Mutating a minibinder against a DUF6984 domain-containing protein

Target, from the Rhizobium/Agrobacterium group: MTVIWRELTAAERQIIQRLVRHASHGNIPATWDSEHYRAAEIDAFGSIRLRPRDKADLAAGAAARPVASAYFDDKEKPDPYGPLVDIILFEAAGVLCELQICRSDGGAILREIEADGIFLITCYEQHG

Starting binder, 64 residues: NFEAYLKYYFAKKYGLDIEVEQLEDGEFRIKTPNGIKIIVPATEDPEEIEYIIKQLEKKLKKLQ

The two are predicted to dock like this:
Amino acid sequence: MTVIWRELTAAERQIIQRLVRHASHGNIPATWDSEHYRAAEIDAFGSIRLRPRDKADLAAGAAARPVASAYFDDKEKPDPYGPLVDIILFEAAGVLCELQICRSDGGAILREIEADGIFLITCYEQHG
Amino acid sequence: NFEAYLKYYFAKKYGLDIEVEQLEDGEFRIKTPNGIKIIVPATEDPEEIEYIIKQLEKKLKKLQ
């Protein structure tokens, strides 16, 4: 199986940047800089696997854990009772490894996710 | 005010003692007792408040 590694889109970069800004309280570590990553598509919802450009920065063998998450309302008109798009950024040993995207009902995402439209950004406790 | 409402709402409905901090951009950071932090948009529009609270309920259920 051949994995195709591509550059992040502007939307992907902006989403990641906003999540890491809040997760780091505005002091973004160099290893969370989205410019250091390439993307591989892993599903039809737009989830991507993240890999650093420099192979020496790979986090071999470490378990993935969430850094931050957010919601996005993919409906043109907000519906408090409808499904939301769930966006979760994962890291392993301080290196970003996946941006997971899925709608809570498993349905197709109705419009492009915009970084300025993500909300209820949730930052997870860091364990040492 | 929305900050006071958030503290009241979570104490009353969920029995949670949350910390609330207003950020420089006007949004609120709430902190749950187990250390999870959620950034909540600030608004005075009652319709937007209701929407935000509904979605926050969904988020909190997932975190349990």
């Amino acid at each position: 199986m051949t994995v195709i590694w591509r550059e992040l889109t502007a939307a992907e970069r902006q989403i990641i940047q906003r999540l890491v800004r809040h997760a780091s309280h505005g002091n973004i570590p160099a290893t969370w800089d989205s410019e250091h990553y390439r993307a591989a598509e892993i599903d039809a919802f737009g989830s991507i696997r993240l890999r650093p450009r420099d192979k020496a920065d790979l986090a071999a063998g470490a378990a993935a854990r969430p850094v931050a998450s957010a919601y996005f309302d993919d409906k043109e008109k907000p519906d408090p009772y409808g499904p939301l798009v769930d966006i979760i950024l994962f890291e392993a040993a301080g290196v970003l490894c996946e941006l997971q995207i899925c709608r809570s009902d498993g349905g197709a995402i109705l419009r492009e996710i915009e970084a300025d439209g993500i909300f209820l950004i949730t930052c997870y406790e860091q364990h040492g | 005010n929305f900050e006071a409402y958030l503290k009241y709402y979570f104490a009353k409905k969920y029995g949670l003692d949350i910390e609330v901090e207003q950020l420089e951009d006007g949004e609120f950071r709430i902190k749950t007792p187990n250390g999870i932090k959620i950034i909540v948009p600030a608004t005075e529009d009652p319709e937007e408040i209701e929407y935000i609270i509904k979605q926050l309920e969904k988020k909190l259920k997932k975190l349990q």

The site had two parts. Binder strand 3 paired with target I121 and C123, beside H22 and H25. Binder helix 2 lay across target Y71, L84, F119, L120 and the loop around P80, with D73 and D86 nearby. Below, R18, H22, H25 and all residues numbered above 64 belong to the target, and the rest to the binder.

All structures and effects came from computational prediction, and none was measured. Each variant was built on and compared with the best design so far, called the template.

Variant 1. I49R, K58R and K59R weakened predicted binding. Position 49 made no steady contact, and R58 kept the lysine's hydrogen bonds to the P80 and G82 backbone. R59 gained a salt bridge with D86, but its backbone lost a hydrogen bond to Y71. These contacts did not clearly explain the decline.

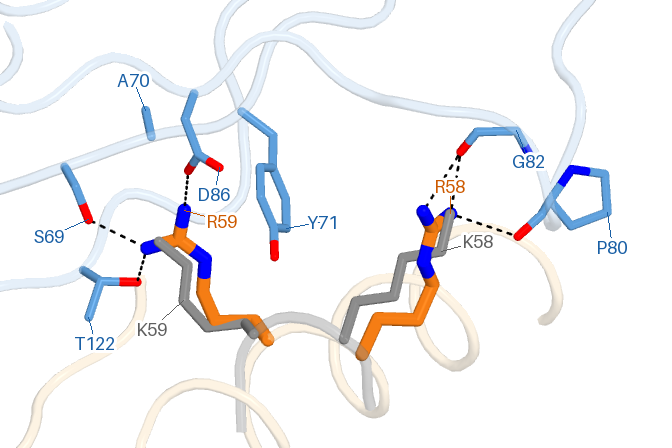
K59R and K58R near target S69, Y71, P80, G82 and D86, with old side chains gray, new ones orange and target residues blue. Throughout, dashed lines are the polar contacts of just the one model drawn; the description keeps to bonds found in a majority of the models.

Variant 2. Q55A, K58R and K62E were favorable for predicted binding. A55 gave up glutamine's hydrogen bond to P80, while R58 added packing against Y71 and L84, perhaps using the vacated room. E62 traded a salt bridge with D86 for a hydrogen bond and packing with Y71, despite the nearby like charge. All three were carried forward as the new template.

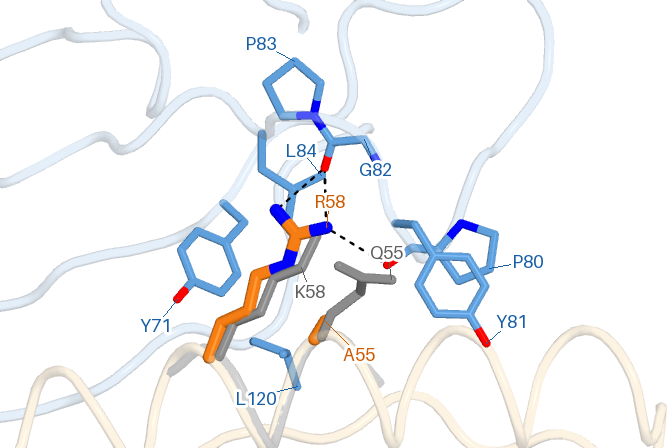
K58R and Q55A near target Y71, P80, G82 and L84.

Variant 3. Predicted affinity after K37L, I38Q, Y51R and K59V stood far below the template's, and no reliable complex emerged. The original side chains had held H25, L120, the P80 loop and S69, respectively, so both halves of the interface were probably disturbed at once.

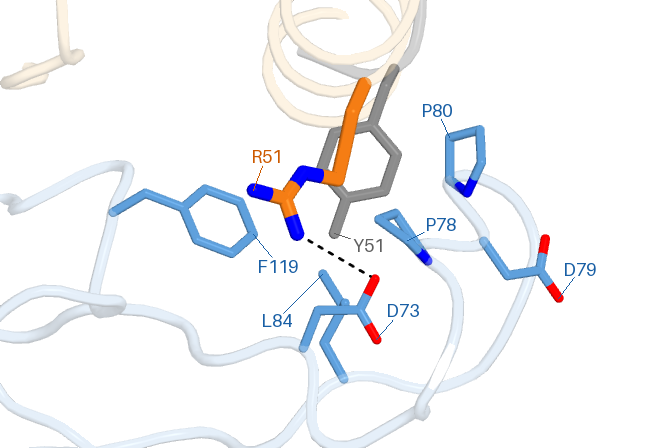
Y51R near target D73, P78, D79, P80 and F119.

Variant 4. A4R, R29S and K59M gave weaker computed binding. Position 4 made no steady contact, and S29 lost arginine's packing on H25. M59 still lay against Y71 but lacked the polar tip that had bonded to S69, a plausible cost. I38 also slipped off L120 and T122.

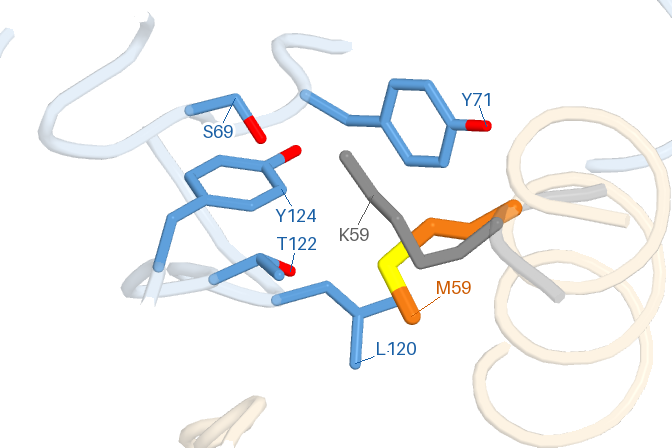
K59M near target S69, Y71 and T122.

Variant 5. With I36V, K37E, P41A and A55K in place, the binder was predicted to underperform the template by a wide margin. Positions 36 and 41 had only grazed the target. E37 kept the hydrogen bond to H25 but lost the packing. K55 reached P80, L84 and L120, while K54 lost P80 and L56 lost L120, suggesting that the longer side chain displaced its neighbors.

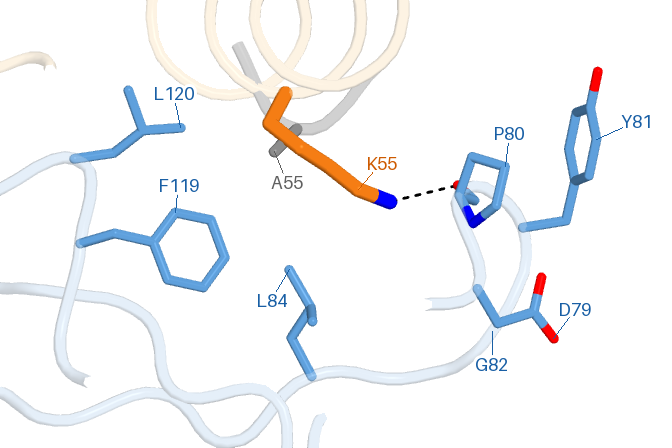
A55K near target P80, L84 and L120.

Variant 6. K37Y, I39Q and K54W reduced predicted binding. Y37 exchanged the hydrogen bond to H25 for one to E125, Q39 added bonds to the target backbone, and W54 moved from Y81 toward L84. Meanwhile V40 lost L120, Y51 lost D79 and R58 lost its bond to P80. The new contacts apparently did not repay those losses.

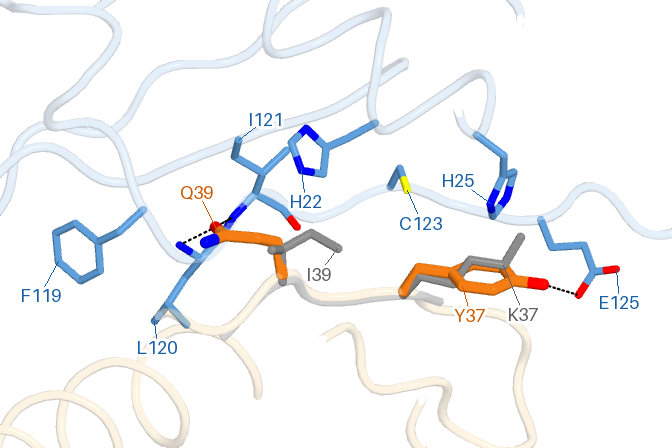
K37Y and I39Q near target H22, H25, I121 and E125.

Variant 7. V40L, K59L and E62N were unfavorable for modelled binding. L40 packed on L120 as valine had. L59 lost the hydrogen bonds to S69 and Y71, and N62 merely brushed Y71. This patch seemed to need polar partners as well as packing.

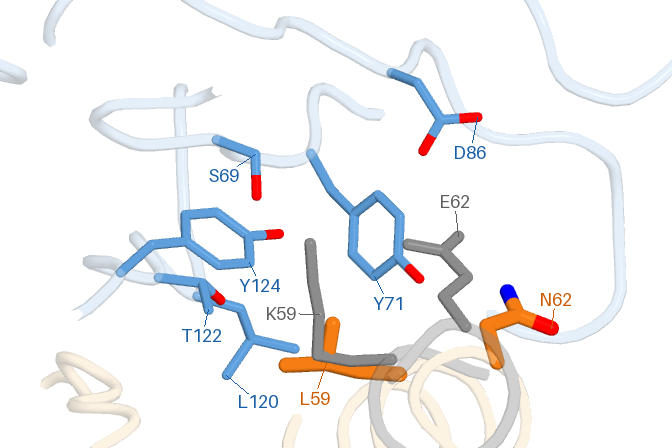
K59L and E62N near target S69, Y71 and L120.

Variant 8. Predicted affinity after L23K, Y51K, K59R and L63F fell below the template's. Position 23 lost a faint touch on H22. R59 bridged to D86, though again without its backbone bond to Y71, and F63 added packing on T122. K51 retained only F119, giving up tyrosine's bond to D73 and its packing along P78 to P80, probably the main cost.

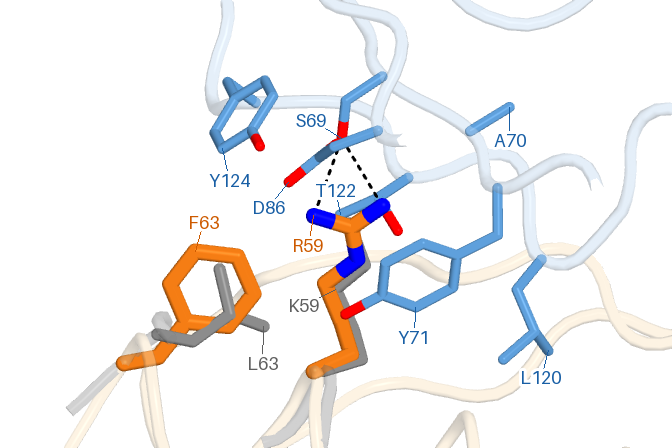
K59R and L63F near target S69, D86, T122 and Y124.

Variant 9. Y9F, I18L, I49R and K59R gave tighter computed binding. Only position 59 touched the target steadily. Arginine's broad, charged tip bonded to S69 and T122 and paired with D86, and this time the backbone bond to Y71 survived. R58 also reached S104, and L63 packed on T122. K59R was the likeliest contributor, but variants 1 and 8 showed that it did not guarantee a gain. All four mutations entered the template.

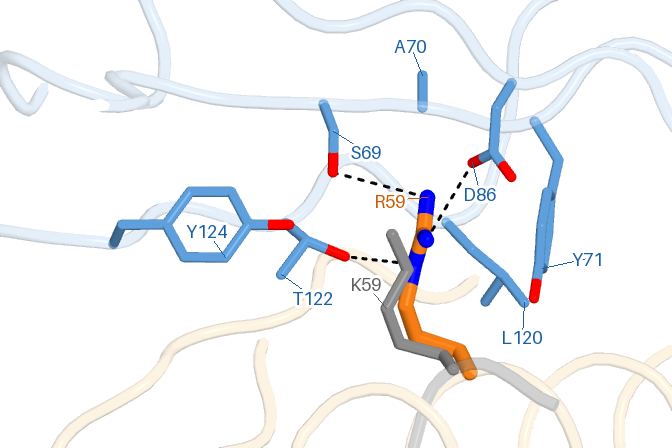
K59R near target S69, Y71, D86 and T122.

Variant 10. With R29H, I36K, I39L and K54Y in place, the binder underperformed the template in the prediction. L39 and Y54 kept their predecessors' contacts, K36 packed on Y124, and H29 lost a slight touch on H25. Elsewhere V40 left L120 and E27 lost its salt bridge with R18. No single cause stood out.

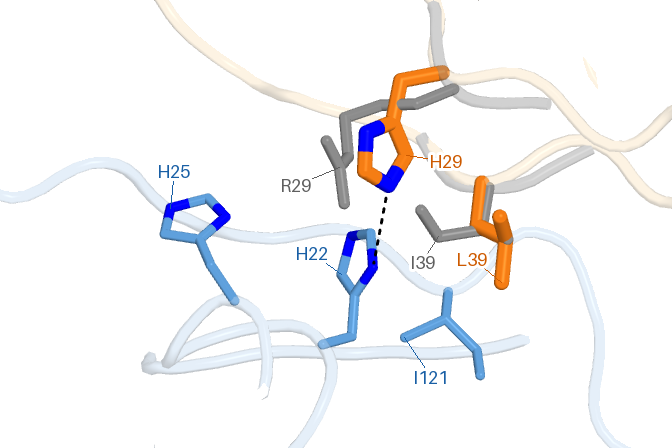
I39L and R29H near target H22, H25 and I121.

Variant 11. Y51Q, L56H, R58E and E62D greatly weakened predicted binding, leaving no trustworthy pose. The side chains that had gripped the P80 loop, L120 and Y71 all changed. Glutamate at 58 also could not donate arginine's hydrogen bonds to backbone carbonyls.

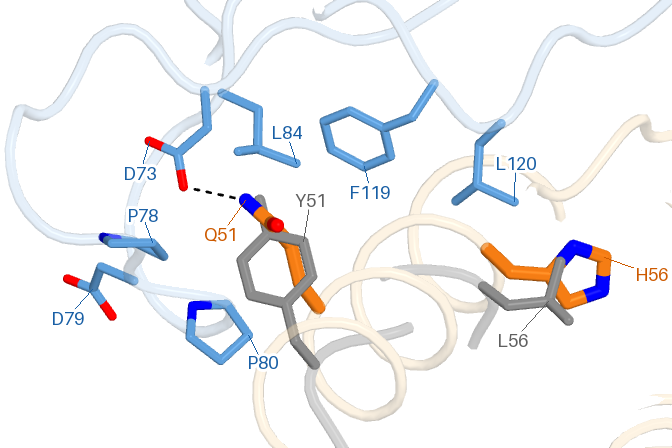
Y51Q and L56H near target D73, P80, F119 and L120.

Variant 12. I38F, Y51K and R59I were strongly unfavorable for predicted binding, and the binder could not be placed with confidence. The tyrosine ring and the arginine's polar network were both gone, and phenylalanine may have been too bulky against L120 and T122.

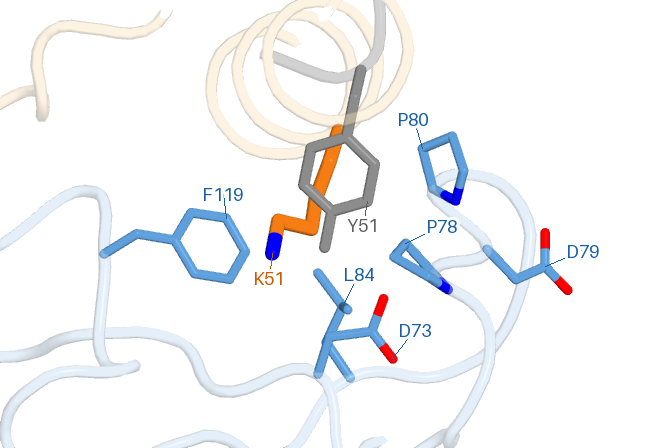
Y51K near target D73, P78, P80 and F119.

Variant 13. Computed affinity after K37W, Y51W, A55M and R58V stood far below the template's. W37 and W51 still packed but lost the hydrogen bonds to H25 and D73, and V58 made no steady contact. M55 touched Y71 and L120, yet K54 and L56 lost the same contacts as with K55, again suggesting crowding.

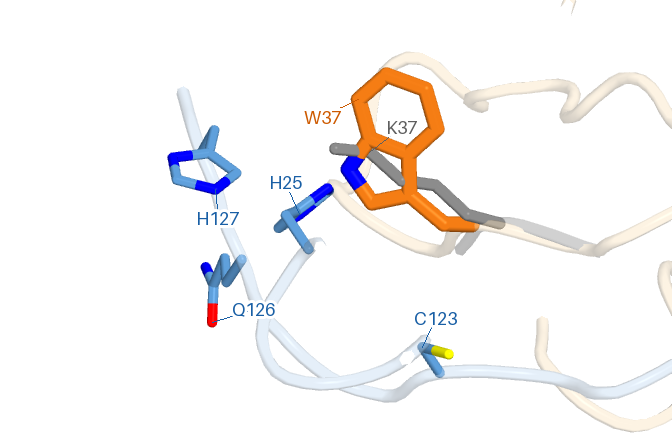
K37W near target H25 and C123.

Variant 14. E27S, I30V and T32L left computed binding essentially unaltered, and the template was kept. Positions 30 and 32 had no steady target contact before or after. S27 lost the salt bridge with R18, which therefore appeared dispensable.

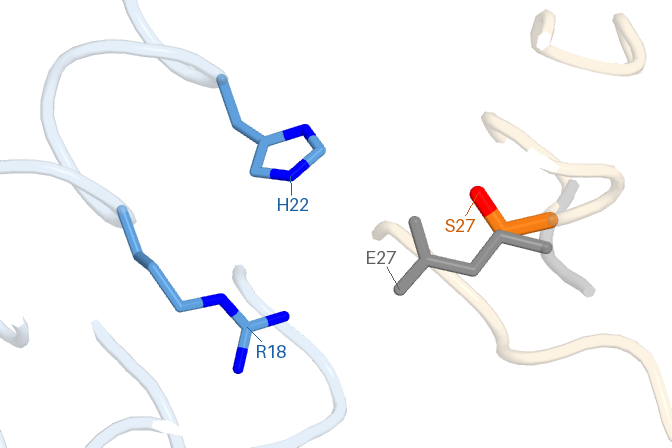
E27S near target R18 and H22.

Variant 15. With K54E, R58L and R59K in place, the binder was predicted to trail the template. E54 added a hydrogen bond to Y81. However, L58 touched only Y71, losing the bonds to P80, G82 and S104, and K59 lost those to T122 and D86. The two arginines' polar contacts probably outweighed the gain.

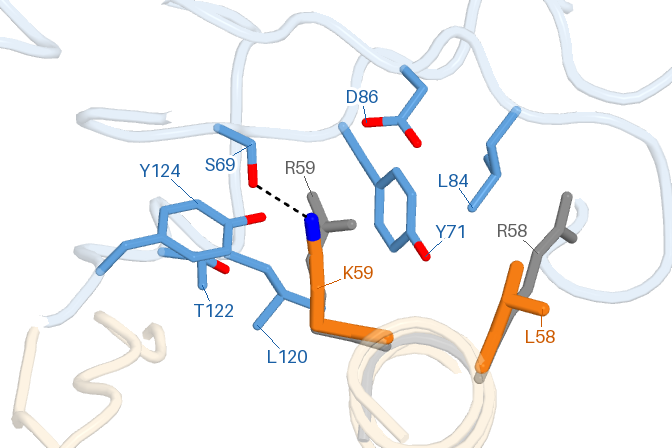
R59K and R58L near target S69, Y71, D86 and T122.

Variant 16. Y51E, R58P, R59L and L63Y sharply weakened predicted binding, with no dependable pose. The ring at 51 and both arginine tips were removed, and the residue against Y124 grew. Proline may also have kinked helix 2, and E51 would have faced acidic D73 and D79.

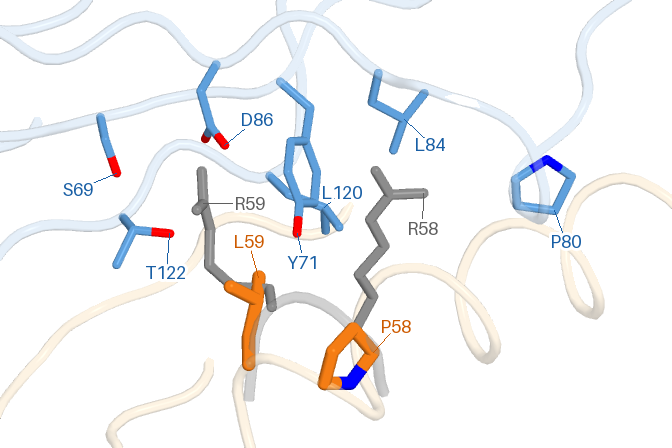
R59L and R58P, laid onto the earlier design's pose, near target S69, Y71, P80 and D86.

Variant 17. I36L, R58H and E62Y were highly unfavorable for modelled binding. L36 gained packing on T122 and Y124. The shorter H58 bonded to Y71 in place of P80, G82 and S104, Y62 made no steady contact, and K37 lost H25. Both halves of the interface seemed to loosen.

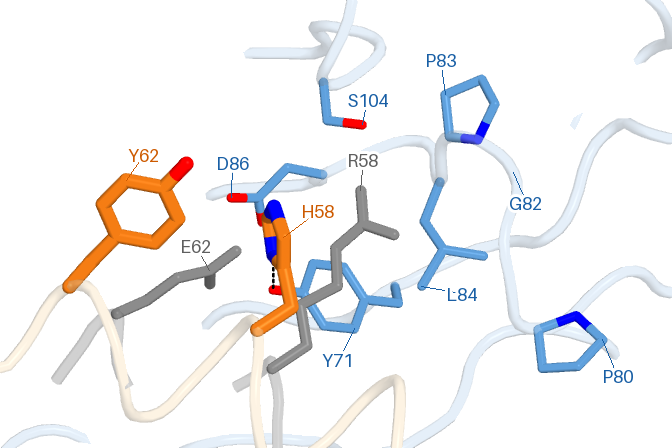
R58H and E62Y near target Y71, P80, G82 and S104.

Variant 18. Predicted affinity after K37E, I38M, Y51S and R58S lay far below the template's, and no credible complex formed. The serines were probably too short to hold the P80 loop, while the strand residues facing H25 and L120 changed too.

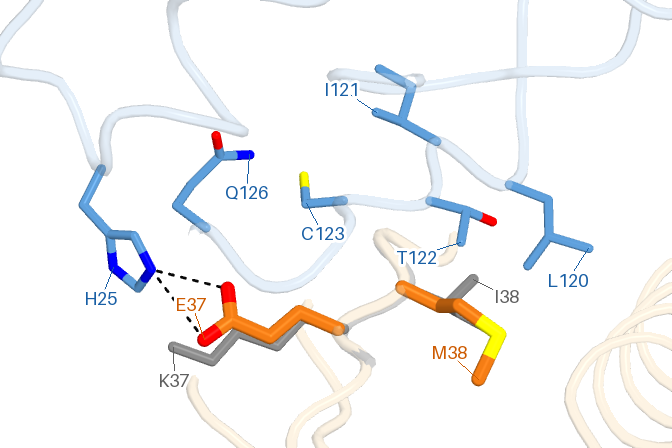
K37E and I38M near target H25, L120, T122 and C123.

The best design was variant 9, which had a confidently modelled interface and was predicted to bind better than the start. It carried Y9F, I18L, I49R, Q55A, K58R, K59R and K62E.

Final binder: NFEAYLKYFFAKKYGLDLEVEQLEDGEFRIKTPNGIKIIVPATEDPEEREYIIKALERRLKELQ

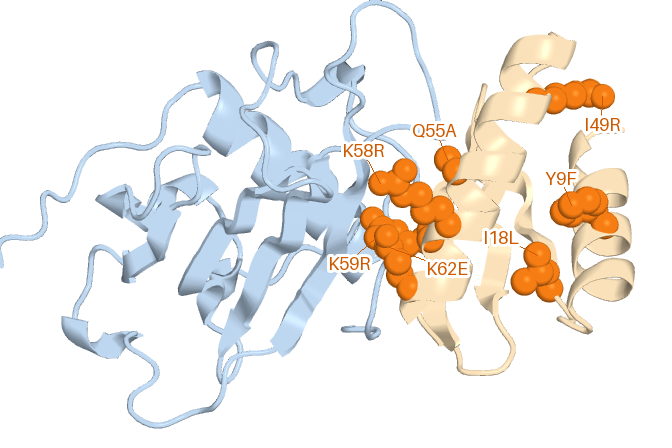
The final complex, with the target pale blue, the binder pale orange and side chains that differ from the start as orange spheres.

Because mutations always came in groups, each positional preference remained an inference. The predictions favored a binder strand paired with target I121 and C123, with K37 against H25 and aliphatic residues at 38 to 40 covering H22, L120 and T122. On helix 2 they favored tyrosine at 51, bonding to D73 and packing on the P80 loop, and arginines at 58, for the P80 and G82 backbone, and 59, for S69, T122 and D86. Supporting these were a small residue at 55, leucines at 56 and 63 against L120 and Y124, and glutamate at 62 bonding to Y71.

The predictions disfavored replacing Y51, lengthening A55, and putting short or nonpolar side chains at 58 or 59. Added contacts tended not to pay when established ones were lost.